Nanobody changes at the surface of a CdiI immunity protein

Target, a CdiI immunity protein domain-containing protein from Alphaproteobacteria: MDDLAFALTRFLSGEGTSLATANSLEVLLDAAYPEDETVQDVVVDLASYRPGGGEFLFDTPEMQRRLSRLQTYLKTKS

Starting nanobody, numbered sequentially along the chain: QVQLQESGGGSVQAGGSLKLSCAASGRSLSDYAVGWFRQAPGQDREFVATITRRGRTLYADSVKGRFTISRDNAKNTGYLQMNSLKPEDTAVYYCAAGDRAAPRFEEDVDYWGQGTQVTVSS

This is the structural model for those sequences.
């Protein structure tokens, strides 16, 4: 399992939802899909992620919803 | 390694406009995301906008629709167009650059400019 797939799976399962993991996903997604506008929107979403949430920030459940949609989208590309 | 120098700050009446520039030297700005933060007296430094290396933008809700971040990699310069300025926008504005795809928080920033004062009079 490559690093991107591993980090994404852990985030969606709730096993790895730290800010550090979100930052790693941001970097990995940006590098893997530099010209995919759908992926790049999620890269920007990850920048507004905080595990505890906050005003105008995504909490863990919201980020999981967005990453789940992204995982489905990536499967349809392959 | 990259040096950032802001310009374009000043005083303006409420409702006015200013355009800030952030000239980079030492390294190509095309390798970095570019952002703008601001700090009003007695407050923490606050996120304003970021533009990724790919040109995607993110704005603080307080400035959406009024501010536009852009970059010109050929001139090694970032920009912040500020329209419909309010007294609440009065702050020192800092150019930021980093290795992150979309730095949103102070800890994501690797390089800061010196800051430029923007004052909006009522």
């Amino acid at each position: 399992m490559d690093d991107l797939a591993f980090a994404l799976t852990r985030f969606l399962s709730g096993e790895g939802t730290s800010l550090a993991t979100a930052n790693s996903l941001e970097v990995l997604l940006d590098a893997a899909y530099p010209e995919d506008e759908t992926v790049q929107d999620v890269v920007v979403d990850l920048a507004s992620y905080r595990p505890g949430g906050g005003e105008f920030l995504f909490d863990t459940p919201e980020m999981q919803r967005r990453l789940s949609r992204l995982q489905t989208y990536l499967k349809t590309k392959s | 390694q990259v040096q950032l120098q802001e310009s374009g700050g000043g005083s303006v009446q409420a409702g006015g406009s200013l355009k800030l520039s952030c000239a980079a030297s030492g390294r190509s700005l095309s390798d970095y995301a570019v952002g703008w933060f601001r700090q009003a007296p007695g407050q923490d430094r606050e996120f304003v906008a970021t533009i990724t290396r790919r040109g995607r933008t993110l704005y603080a809700d307080s400035v959406k629709g009024r501010f536009t971040i852009s970059r010109d990699n050929a001139k090694n310069t970032g920009y912040l167009q500020m329209n419909s300025l309010k007294p609440e926008d009065t702050a020192v504005y800092y150019c930021a650059a980093g290795d992150r795809a979309a730095p949103r928080f102070e800890e994501d920033v690797d390089y800061w400019g010196q800051g430029t004062q923007v004052t909006v009079s009522s």

The site was largely helical and rich in acidic residues. From CDR2, the binder's Arg53 and Arg54 formed salt bridges with target Asp30, Arg56 paired with target Asp41, and Leu58 lay against target Val44. CDR3 stretched from target Asn23 and Glu26 to Ala47, Arg50 and Leu57. All structures and binding effects here, however plausible, were computed and not measured.

1. Arg54→Tyr with Ala101→Val ranked worse than the starting design. In the binder, Arg54 had paired with target Asp30, while Ala101 in CDR3 had touched target Glu26 and Asp30 and made a backbone hydrogen bond to Glu26. The mutant could not be placed reliably. Lost charge or crowding by the branched valine might have been responsible.

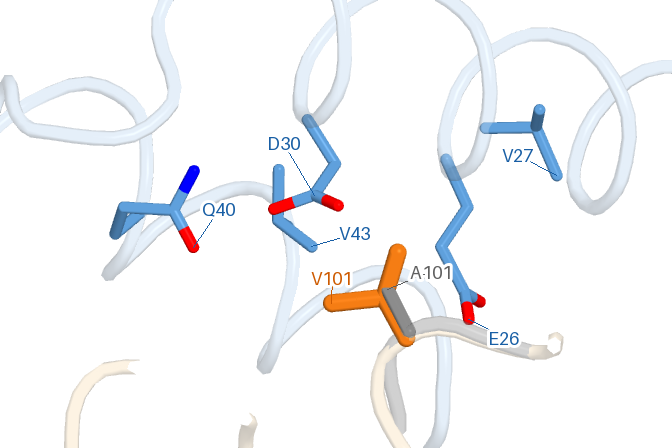
Ala101→Val near target Glu26, Val27 and Asp30, with the old side chain gray, the new one orange and target residues blue. Here and below, any dashes link polar atoms that lie close in one sampled model; a bond that most other predictions lack is treated as absent in the text.

2. Leu29→Ile with Ala101→Pro was predicted to bind better and became the current lead. Binder position 29, in CDR1, had no steady target contact with either residue. Proline gave up the backbone hydrogen bond but kept target Glu26 and Asp30 and added Val27. Its compact ring may have filled the space and stiffened the loop, though neither change was tested alone.

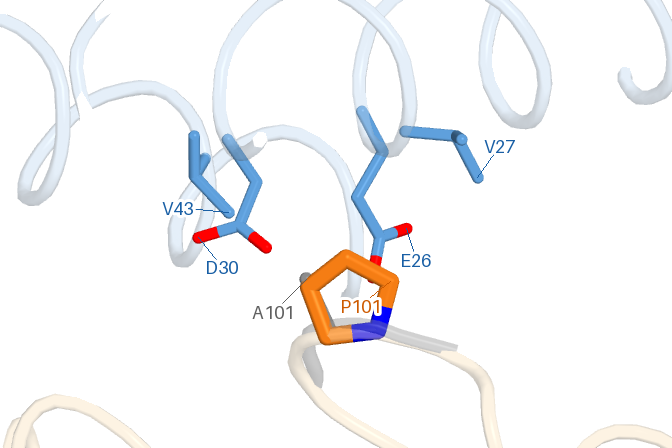
Ala101→Pro beside target Glu26, Val27, Asp30 and Val43.

3. Arg56→Asp with Leu58→Ile came out far behind the current lead in the prediction, with no dependable pose. Arg56 had paired with target Asp41 and touched Gln40 and Val44, the last shared with the binder's Leu58. Aspartate probably turned an attraction into a repulsion, masking any effect of isoleucine.

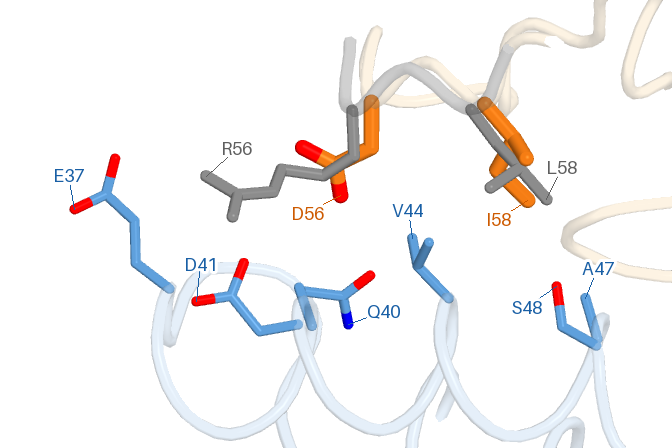
Arg56→Asp and Leu58→Ile with target Glu37, Gln40, Asp41 and Val44.

4. Arg104→Leu with Phe105→Arg ranked far worse. These CDR3 residues had rested against target Ala47 and against target Arg50 and Leu57, respectively. The mutant's placement was uncertain, but trading an aromatic ring for a positive charge beside target Arg50 was plausibly costly.

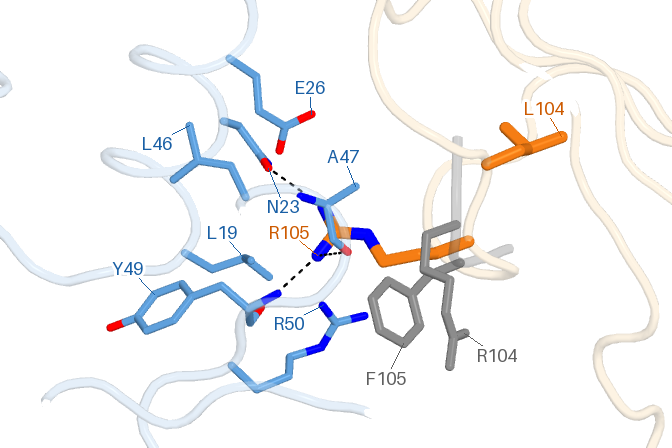
Arg104→Leu and Phe105→Arg near target Leu46, Ala47 and Arg50.

5. Combining Arg54→Asn and Arg100→Tyr gave a mutant predicted to bind far worse. In the current lead, CDR3's Arg100 hydrogen-bonded to target Asn23 and formed a salt bridge with Glu26. Neutral replacements could sustain neither that bridge nor the one from Arg54 to target Asp30, perhaps explaining why no convincing complex emerged.

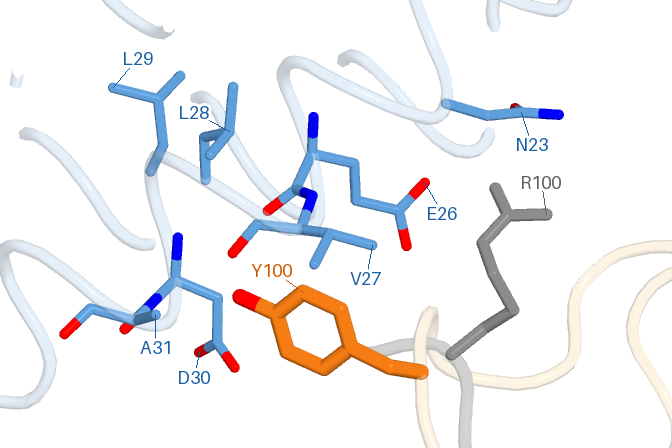
Arg100→Tyr laid onto the earlier design's pose, near target Asn23, Glu26 and Val27.

6. Arg54→Met with Leu58→Thr also ranked far worse. Methionine touched target Glu35 instead of Asp30, Pro34 and Gln40, while threonine still reached target Val44. The binder's Arg56 left target Gln40 and hydrogen-bonded to the Glu37 backbone, and its Ala102 gained target Val44. These new contacts apparently did not make up for those lost.

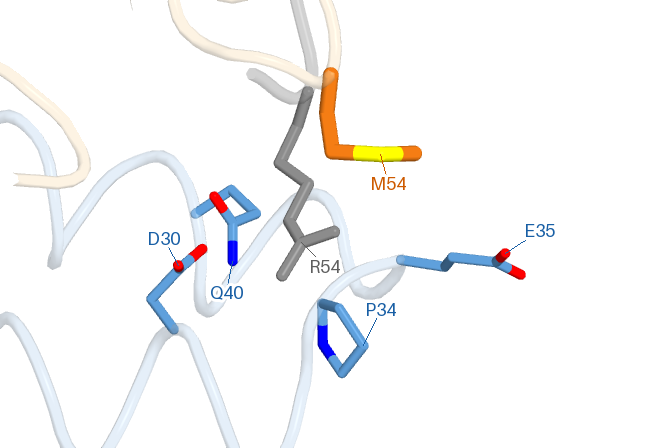
Arg54→Met among target Asp30, Pro34, Glu35 and Gln40.

7. With Arg100→Tyr and Arg104→Asp, the mutant fell far behind in the prediction and had no trustworthy pose. The arginines had served target Asn23, Glu26 and Ala47. Removing both and adding a carboxylate probably left CDR3 poorly matched to an acidic surface.

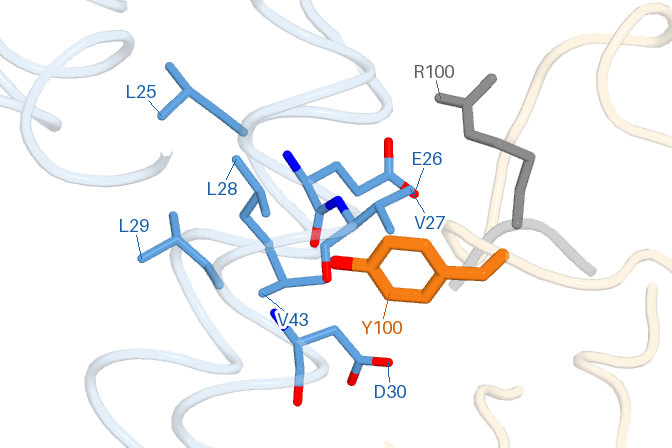
Arg100→Tyr laid onto the earlier design's pose, with target Glu26, Val27 and Asp30.

8. Arg100→Gln with Pro101→Lys was predicted to bind worse. Glutamine only grazed target Val27. Lysine took over the salt bridge to target Glu26 and touched Asn23, but lost proline's contacts with Val27 and Asp30. The binder's Arg56 also gained a hydrogen bond to the target's Glu37 backbone. Moving the charge along the loop seemed an incomplete substitute for the arginine and proline pair.

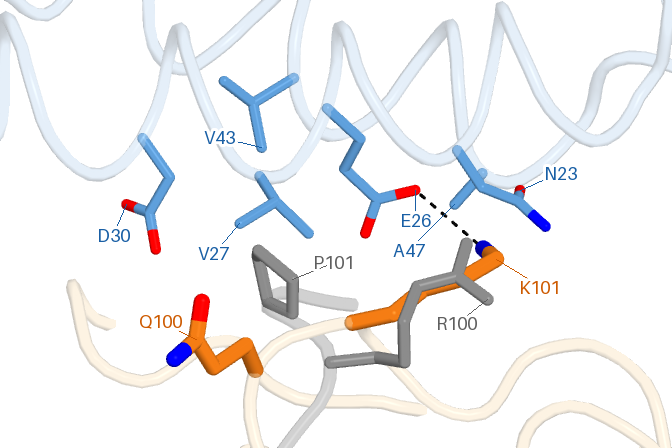
Arg100→Gln and Pro101→Lys near target Asn23, Glu26, Val27 and Asp30.

9. Arg104→Tyr with Phe105→Trp ranked far worse, and the complex could not be modelled with confidence. Bulkier rings may not have fitted where the old side chains had met target Ala47, Arg50 and Leu57. A positive charge was lost as well.

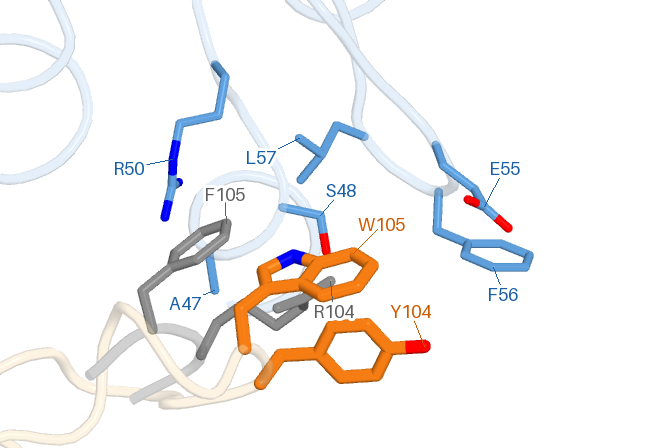
Arg104→Tyr and Phe105→Trp with target Ala47, Arg50 and Leu57.

10. Arg54→Ser with Ala102→Asp came out far behind in the prediction, without a reliable placement. Serine was probably too short to cover target Asp30, Pro34 and Gln40. Ala102 in CDR3 had made a backbone hydrogen bond to target Glu26, so aspartate there risked bringing like charges together.

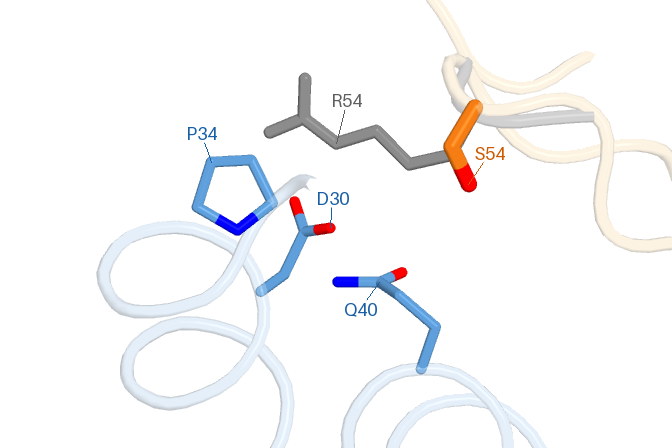
Arg54→Ser laid onto the earlier design's pose, beside target Asp30, Pro34 and Gln40.

11. Arg54→Tyr with Pro103→Leu ranked better and became the current lead, retaining Ile29 and Pro101. Tyrosine gave up the salt bridge but lay against target Asp30 and Pro34, suggesting that a broad ring could stand in for arginine. Neither residue at CDR3 position 103 touched the target steadily, although the binder's Ala102 lost its hydrogen bond to target Glu26. Tyr54 had also appeared in mutant 1, so its effect seemed to depend on the accompanying changes.

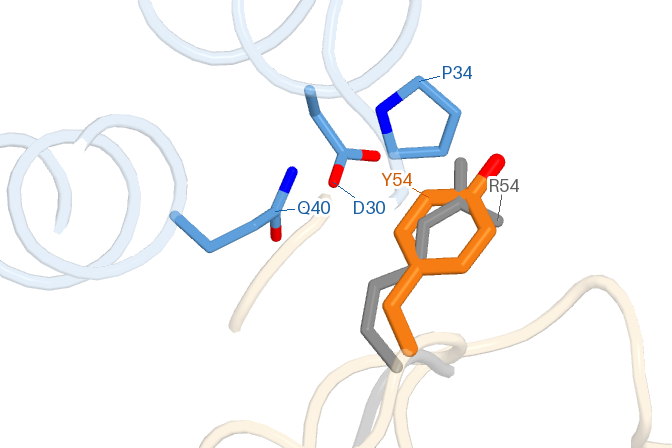
Arg54→Tyr facing target Asp30, Pro34 and Gln40.

12. Arg56→Asn with Arg100→Asp was predicted to bind far worse than the new lead. Arg56 had been pairing with target Glu37 and Asp41, and Arg100 with target Glu26 while hydrogen-bonding to the side chain and backbone of Asn23. No credible pose remained, consistent with losing positive charge from both loops and placing an acid near target Glu26.

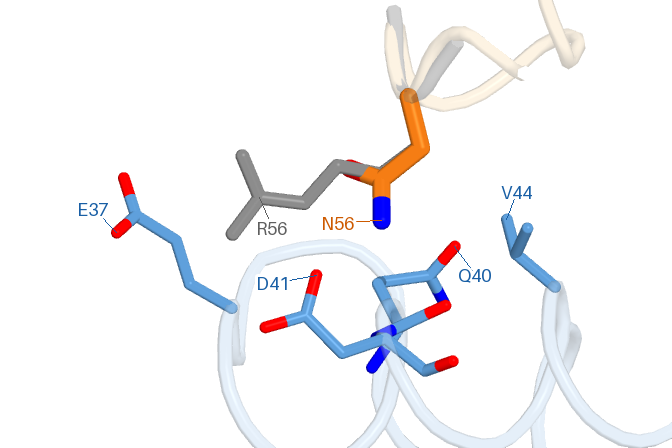
Arg56→Asn laid onto the earlier design's pose, near target Glu37, Gln40 and Asp41.

13. Gly55→Leu in CDR2 with Asp99→Glu in CDR3 came out ahead in the prediction, and both were carried into the current lead. Neither position held a steady target contact before or after, so the contacts did not explain the gain. An effect on loop shape was possible.

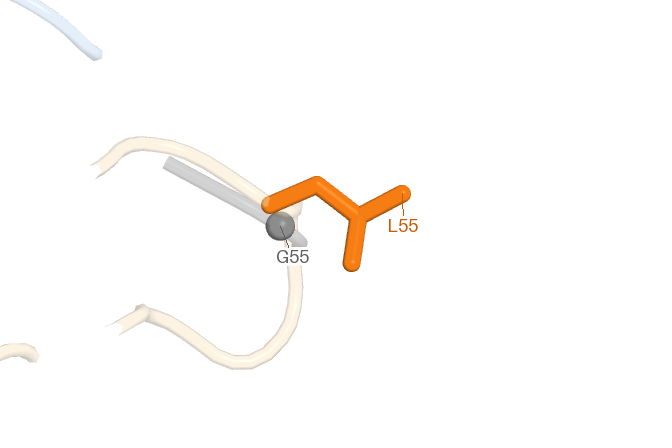
Gly55→Leu, with no target residue close enough to be drawn.

14. Arg56→Pro with Phe105→Trp ranked far worse and left the pose unresolved. Proline could not reproduce arginine's salt bridge to target Glu37 and may have distorted CDR2. Tryptophan again displaced the phenylalanine lying against target Arg50 and Leu57, though its own share of the loss was unknown.

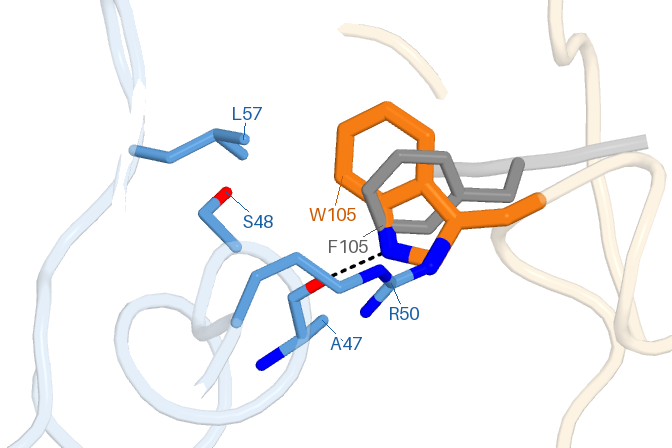
Phe105→Trp near target Ala47, Ser48, Arg50 and Leu57.

15. A mutant carrying Leu58→Pro and Arg104→Leu was predicted to bind far worse, with no secure placement. The old residues had covered target Val44 and Ala47. Proline may have disturbed the binder's strand, while leucine lacked arginine's reach and charge.

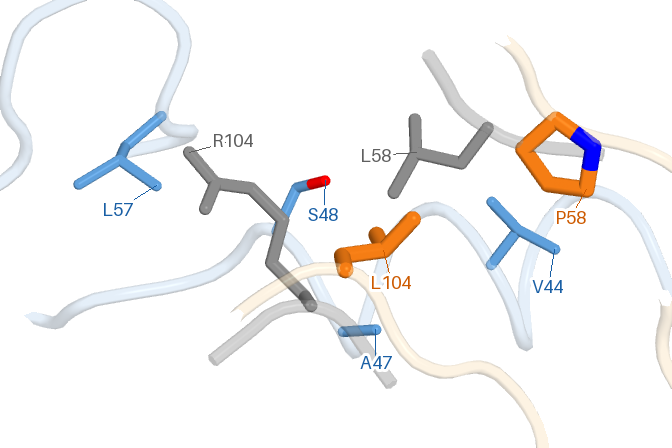
Leu58→Pro and Arg104→Leu with target Val44, Ala47 and Ser48.

16. Tyr54→Phe with Pro101→Met fell far behind in the prediction and yielded no reliable complex. Tyr54 had touched target Asp30, Pro34 and Gln40, and Pro101 had nestled among target Glu26, Val27, Asp30 and Val43. Long, flexible methionine may have suited that space poorly, but the missing tyrosine hydroxyl could also have mattered.

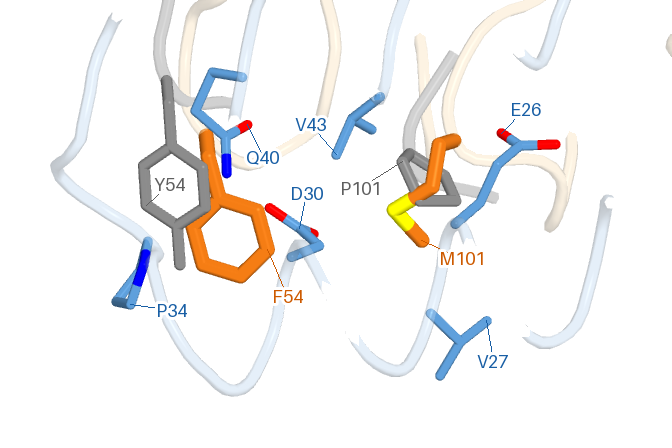
Tyr54→Phe and Pro101→Met near target Glu26, Val27, Asp30, Pro34 and Val43.

17. Arg100→Trp with Arg104→Tyr ranked far worse, again with an uncertain pose. The arginine contacts at stake were with target Asn23, Glu26 and Ala47. Tryptophan offered bulk and a hydrogen-bond donor but no charge for Glu26, a likely part of the loss.

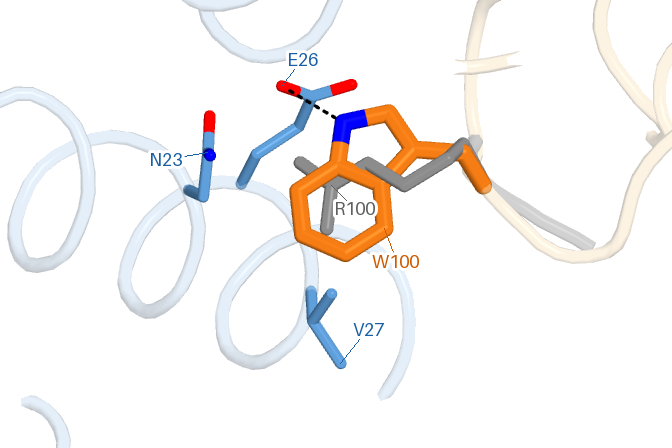
Arg100→Trp beside target Asn23, Glu26 and Val27.

18. Pro101→Arg with Ala102→Leu was predicted to bind far worse and could not be positioned confidently. Proline had sat close against the target around Val27 and Val43, while alanine had only brushed target Glu26 and Ala47. Enlarging both probably crowded the interface, despite placing a positive charge near acidic residues.

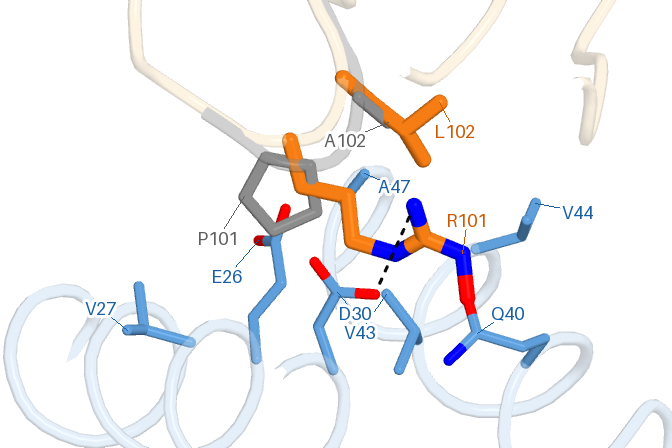
Pro101→Arg and Ala102→Leu with target Glu26, Val27, Asp30, Val43 and Ala47.

Mutant 13 was the best overall, ranking far better than the start with a confidently predicted interface. It carried Leu29→Ile, Arg54→Tyr, Gly55→Leu, Asp99→Glu, Ala101→Pro and Pro103→Leu.

Final sequence: QVQLQESGGGSVQAGGSLKLSCAASGRSISDYAVGWFRQAPGQDREFVATITRYLRTLYADSVKGRFTISRDNAKNTGYLQMNSLKPEDTAVYYCAAGERPALRFEEDVDYWGQGTQVTVSS

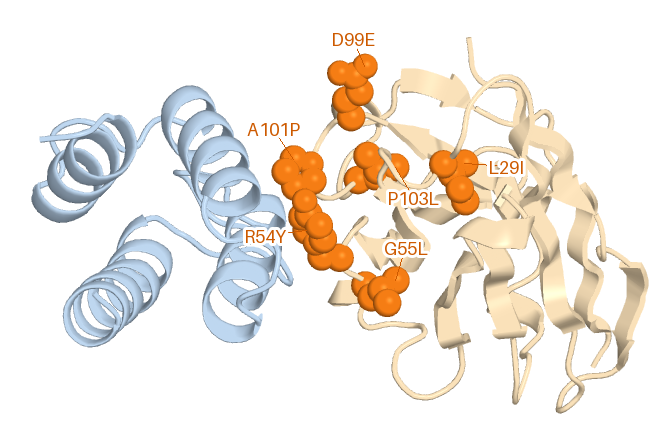
The whole final complex, with the target pale blue, the binder pale orange and side chains that differ from the start as orange spheres.

The predictions favored a binder that met the target's acids with arginines: Arg53 at target Asp30, Arg56 at target Glu37, and Arg100 at target Glu26 and Asn23. They also favored a compact proline at 101 against target Val27 and Val43, and accepted tyrosine at 54 over target Asp30 and Pro34. The remaining interface used the binder's Leu58 on target Val44, Arg104 on target Ala47, and Phe105 on target Arg50 and Leu57. The binder's Glu107, paired with target Arg50, and framework Asp61, against target Phe56, were never varied, nor was Arg53.

Changes always came in pairs, so the lessons for single positions remained inferences. The predictions argued against replacing the arginines at 56, 100 and 104, adding acids opposite the acidic surface, enlarging 101 or 102, putting proline at 56 or 58, and swapping Phe105 for a charged or larger side chain.